Mutating a minibinder against a coffee cystatin

The target was a cystatin domain-containing protein from Coffea: MAAVVANPHINISEITANMKAEGVQSPEIEAIVKALSDDTIWNTIEGFKGKDMSTQEKMINNMVAGGHLPQVGVPLPTPVNPTDPHVISVAKFAVAKYNDKHGTKLVFNRVNGGLQWKIVIGTLYILVLATQDSKGTYTDYAVVFETFLGQKYLFWYKH

The starting design was a 72-residue minibinder: DPEKEVKRIRKQKKNWIPFNFQGQKVVMKVEEGSKKLLIFVLKNGKWTKKEKDLTDEEVEDRKGYFEILQKQ

Backbone model:
Amino acid sequence: MAAVVANPHINISEITANMKAEGVQSPEIEAIVKALSDDTIWNTIEGFKGKDMSTQEKMINNMVAGGHLPQVGVPLPTPVNPTDPHVISVAKFAVAKYNDKHGTKLVFNRVNGGLQWKIVIGTLYILVLATQDSKGTYTDYAVVFETFLGQKYLFWYKH
Amino acid sequence: DPEKEVKRIRKQKKNWIPFNFQGQKVVMKVEEGSKKLLIFVLKNGKWTKKEKDLTDEEVEDRKGYFEILQKQ
């Protein structure tokens, strides 16, 4: 139990069901699920820390070349800017929703990195977050969907 | 007048897409000259309009993406 490092146990079934419920189109769902089923996406996002946006984009292109991201059915994801106020608001939403659901008091510290898929009905954010509470600091993972109307839904969170 | 704009857009061959979202009809259009994404939503029998600014790259990405979705 102690040594699960760098590989969140993402719930693909839950994320898929949430995308369908919000009306995400089938080609978009297929492309996103394929990418999220591959641990390479999470390893790539964790590798964004301390790198400029140009380097992060090259890392995304390497995923395409390696067959880890499909080039058809949906636009390629792009790195988030971790200091963008809107990205921070999405991250804070995710932490607040997790806290409310679980009765916890996690404090958002920063976005370590992430990806955004700009699809027809909104943006899917894949974020790696730094959080803390009275017991310590943590690396958390979130999938948040924001509709083109500004509604936000926490599709998945791992603390 | 958003309704007249939607009727004009629906006559075009490209750069727009219709869909349903949360029981509401939606029309989106990429306007290349102004670099805008036009968003029309039918609420309570009346079309409303929103606009979002796009970068040059986003304009081209959206055009290609709408073309892909129209083929499905």

The site centered on hydrophobic target loops, one bearing V120 and I121 and another F148 and L149, with the target's charged K118 and E28 nearby. The binder's sheet gathered F19, F21, V26, M28 and I39 around target F148, while its second helix reached target K118, V120 and the G73–P75 loop.

All structures and binding outcomes here were computed, not measured. Each mutant was made from, and compared with, the best design so far, called the template. Residues belong to the binder unless marked as the target's.

1. The F21V, Q22H, K52M mutant was predicted to reduce affinity. F21 had packed against target I121, T147, F148 and L149, Q22 had hydrogen-bonded to target Q151, and K52 had grazed target F148. The mutant could not be placed reliably, perhaps partly because valine covers less surface than a phenyl ring.

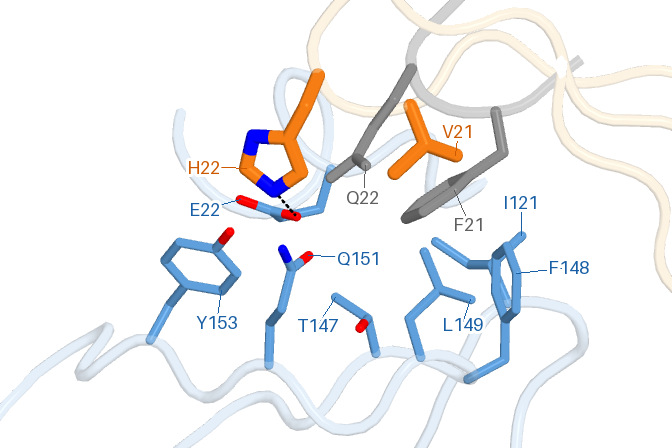
F21V and Q22H near target I121, F148 and Q151, with old side chains gray, new ones orange and target residues blue. Throughout, dashed lines are the polar contacts of just the one model drawn; the text follows the consensus of the predictions, so the two can differ.

2. According to the structural model, F21N with K52F decreased binding. No dependable pose emerged. Asparagine put a polar amide at a largely hydrophobic contact on strand 1, a likely cost that a new ring on strand 4 apparently did not repay.

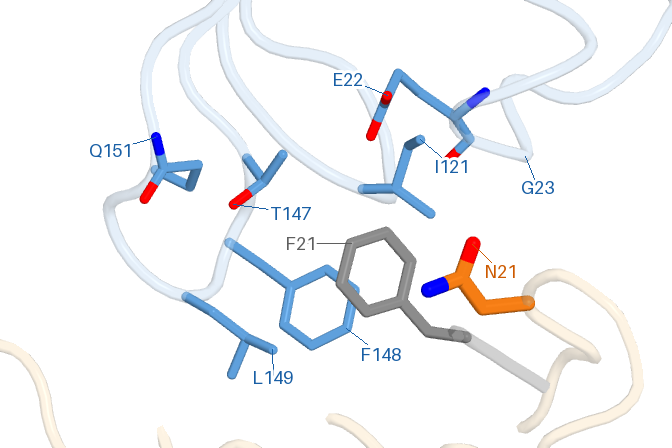
F21N beside target I121, T147, F148 and L149.

3. Under M28Y, R62V and L69R, the modelled interface became weaker. M28 had rested on target F148 and L69 on target V120, while R62 had brushed target I119 and V120. The new arrangement was uncertain, but extra bulk or charge may have suited these nonpolar contacts poorly.

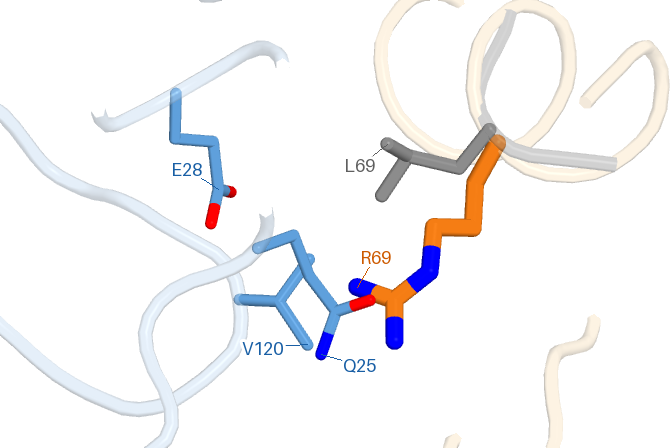
L69R laid onto the template's pose, near target Q25, E28 and V120.

4. Predicted affinity following F19S and K52R fell below the template's. F19 had spanned target V120, I121 and F148, bridging both central loops. Serine is too small to do that, which may explain the lack of a convincing pose, although K52R could also have contributed.

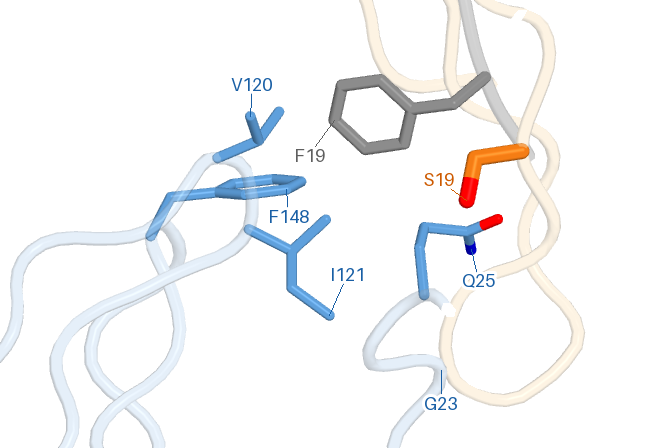
F19S beside target V120, I121 and F148.

5. V26F with Y65D: computed binding held roughly steady. On strand 2, F26 lay against target F148, as the valine had. On helix 2, Y65 had hydrogen-bonded to target E28 and packed against target V74, P75, I119 and V120, whereas D65 made no lasting contact. The pose shifted, parting F21 from target L149, Q22 from target Q151 and Q72 from target P27. The contacts did not explain why this cost so little, and the template stayed.

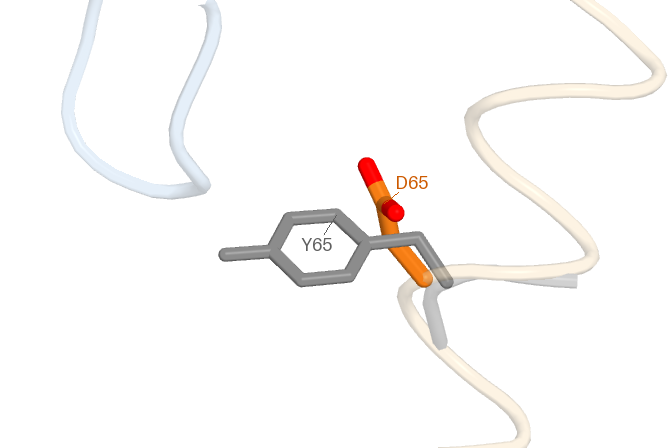
Y65D with the old binder laid onto the new pose and no target residue close enough to draw.

6. Frankly, the F19K, I39M mutant looked like a step backward in the prediction. F19 had bridged target V120, I121 and F148, and I39, on strand 3, had also contacted target F148. The mutant found no clear placement. Lysine's charge is costly to bury, and flexible methionine may have fitted less snugly than branched isoleucine, so either could have been responsible.

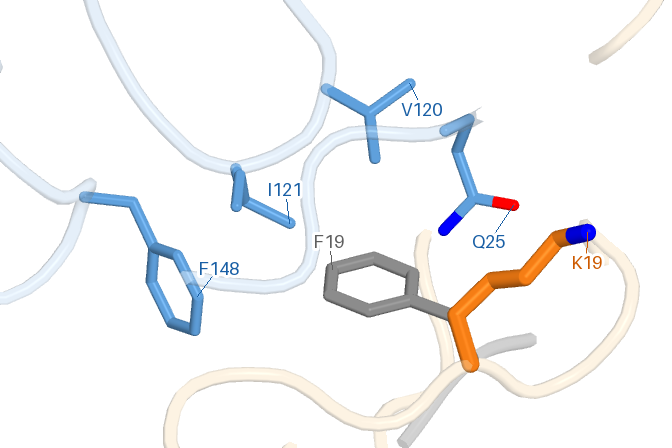
F19K laid onto the template's pose, near target V120, I121 and F148.

7. The F21H, M28R mutant was a predicted affinity-reducing change. Both positions had bordered target F148, and the new complex was uncertain. Histidine is aromatic but more polar than phenylalanine, and arginine is charged, so either may have spoiled the hydrophobic cluster.

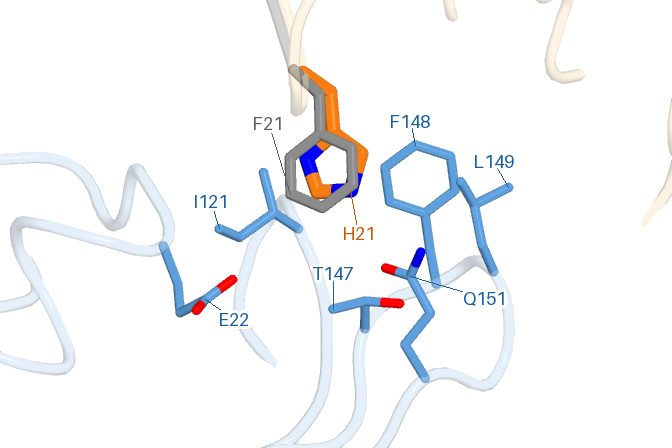
F21H laid onto the template's pose, near target I121, F148 and L149.

8. In the model, F21I with M28P decreased binding. Both original residues had packed against target F148, but the mutant gave no trustworthy pose. Isoleucine is hydrophobic but lacks a flat ring, and proline, with no backbone NH to donate, may have disturbed strand 2.

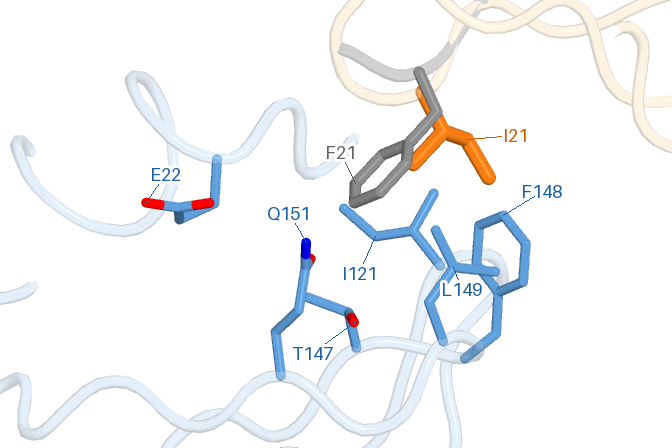
F21I laid onto the template's pose, near target I121, T147 and F148.

9. Under K7E and I68E, the predicted interface became neither clearly stronger nor weaker. Position 7, on helix 1, made no stable contact either way. I68 had leaned on target G73, which E68 only skimmed, suggesting a minor contact. Neither mutation was kept.

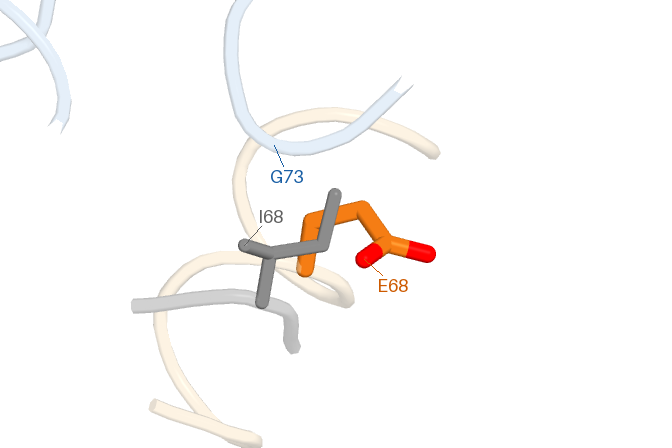
I68E beside target G73.

10. Expected affinity following Q22Y and V26L decreased. The loop residue Q22 had hydrogen-bonded to target Q151, and V26 had touched target F148. Either larger replacement might have crowded the site, although position 26 had tolerated phenylalanine, and without a reliable pose that remained a guess.

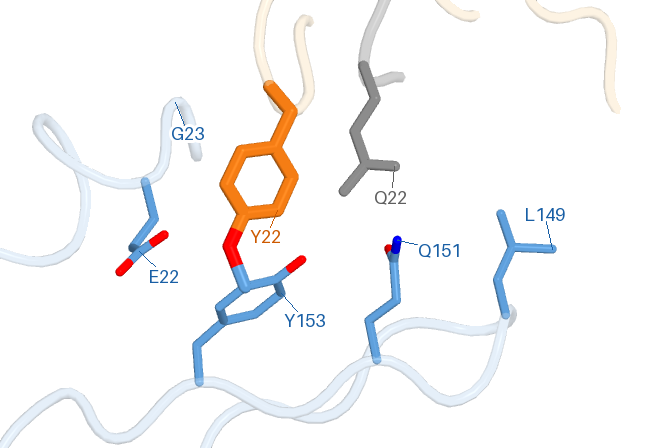
Q22Y near target E22, Q151 and Y153.

11. Y65D with F66M: predicted binding improved, and this mutant became the template. Of the tyrosine's partners, D65 retained only target V120, and position 66 made no steady contact before or after. Q72 left target P27, but R62 gained a hydrogen bond to the backbone of target K118. Helix 2 may have settled more favorably, though Y65D had brought no gain alongside V26F and could not take sole credit.

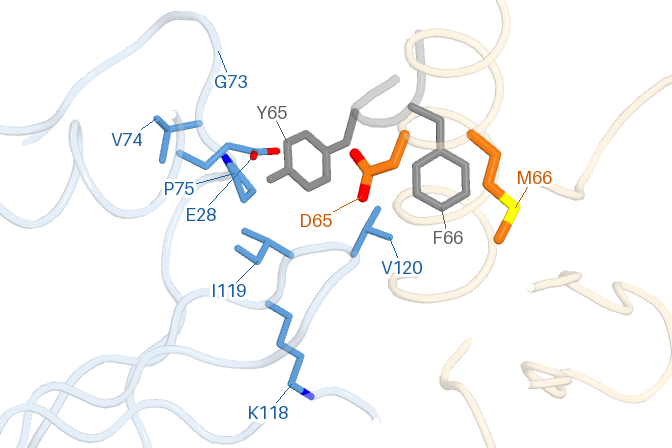
Y65D and F66M with target E28, P75, K118 and V120.

12. The V26F, M28H, D61I mutant looked like a large step backward in the model. V26 had met target F148, M28 had met both target V120 and F148, and D61 had no regular partner. The mutant could not be placed with confidence. Since V26F had been tolerated once, polar H28, or two new rings side by side, was a plausible cause.

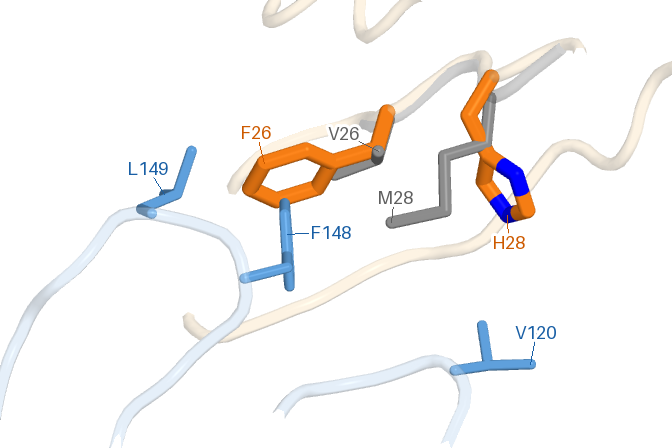
M28H and V26F laid onto the template's pose, near target V120, F148 and L149.

13. The P18E, N20T, E57Q mutant was predicted to enhance affinity and became the template. None of these positions contacted the target consistently, before or after, so the contacts offered no explanation. Removing proline and adding threonine, which favors sheets, may have steadied the strand carrying F19 and F21.

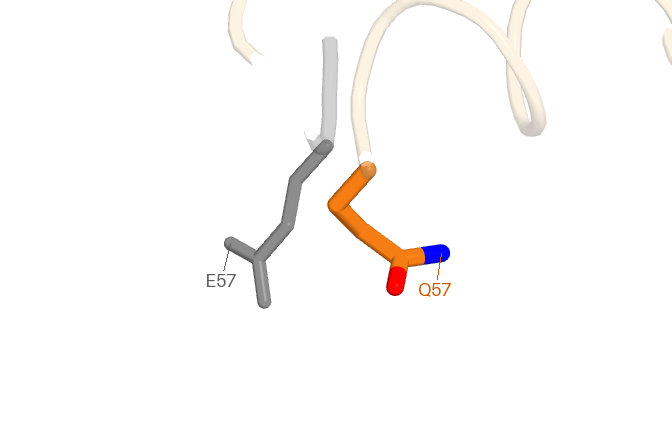
E57Q, with no target residue close enough to draw.

14. According to the model, Q22D, I39V and K50T sharply decreased binding. In this template, Q22 hydrogen-bonded to target Y153 and the backbone of target E22, I39 sat against target F148, and K50 grazed target F148 and L149. No credible pose remained. Aspartate may have been too short or repelled by target E22, and valine may have loosened the packing.

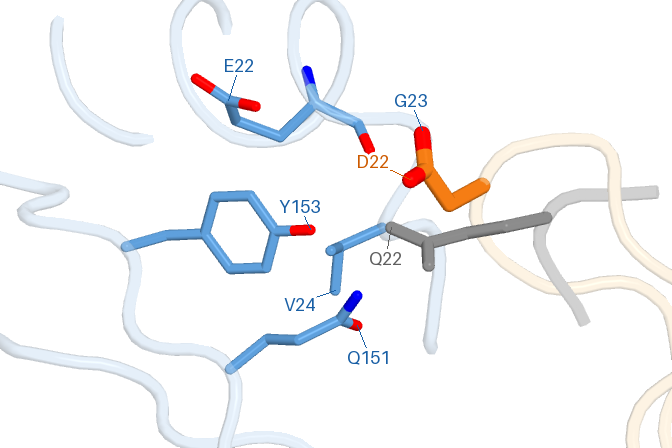
Q22D near target E22, Q151 and Y153.

15. Under Q22S and K52F, the computed interface became much weaker. Besides the hydrogen bonds from Q22, the template had one from K52 to the backbone of target F148. Serine has less reach than glutamine, and a phenyl ring cannot replace lysine as a donor, which perhaps explained the unresolved pose.

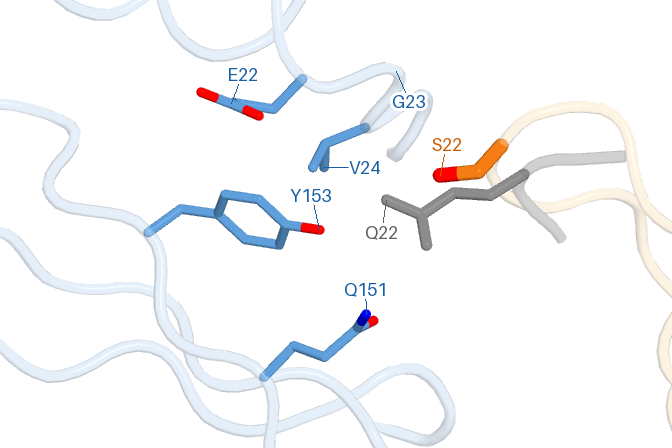
Q22S near target E22, G23 and Y153.

16. Predicted affinity following D61I and R62M increased greatly, and both were kept. D61 had only brushed target P75, whereas I61 packed against target K118. M62 gave up the arginine's backbone hydrogen bond but held target I119 and added target V120. D65 also gained packing with target P75 and I119 and a hydrogen bond to the backbone of target V120. A more hydrophobic helix face probably seated better here.

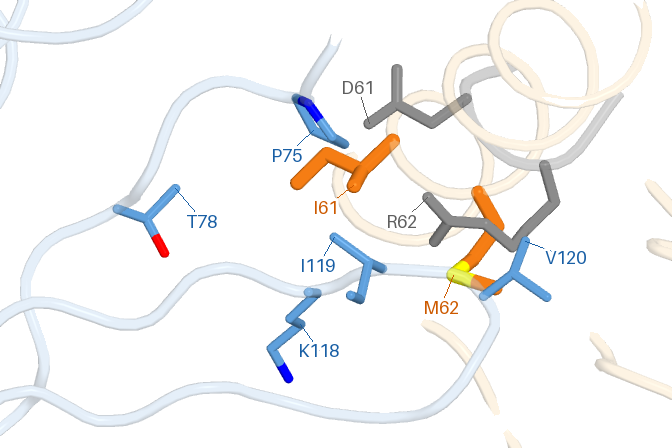
R62M and D61I with target P75, K118, I119 and V120.

That mutant was the best overall, with a confident interface and far better predicted binding than the start. It carried P18E, N20T, E57Q, D61I, R62M, Y65D and F66M: DPEKEVKRIRKQKKNWIEFTFQGQKVVMKVEEGSKKLLIFVLKNGKWTKKEKDLTDQEVEIMKGDMEILQKQ

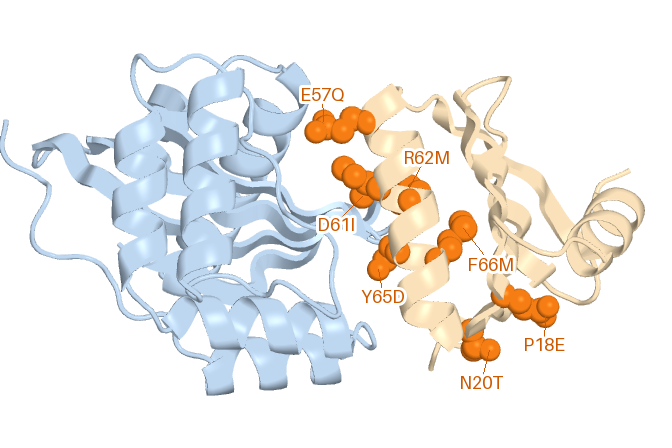
The final complex, with the target pale blue, the binder pale orange and side chains that differ from the start as orange spheres.

The predictions favored a hydrophobic sheet around target F148, V120 and I121, with aromatic F19 and F21 supported by nonpolar V26, M28 and I39, and with Q22 supplying hydrogen bonds at the edge. On helix 2, they favored hydrophobic I61 and M62 against target K118–V120, alongside L69 and a salt bridge from E58 to target K118. Position 65 did not need a ring: aspartate reached the target's backbone despite the like charge of nearby target E28.

They disfavored mutants that shrank the sheet's aromatic residues, put polarity, charge or proline into that cluster, or replaced Q22 or K52. Because mutations always came in groups, each single-position preference remained an inference.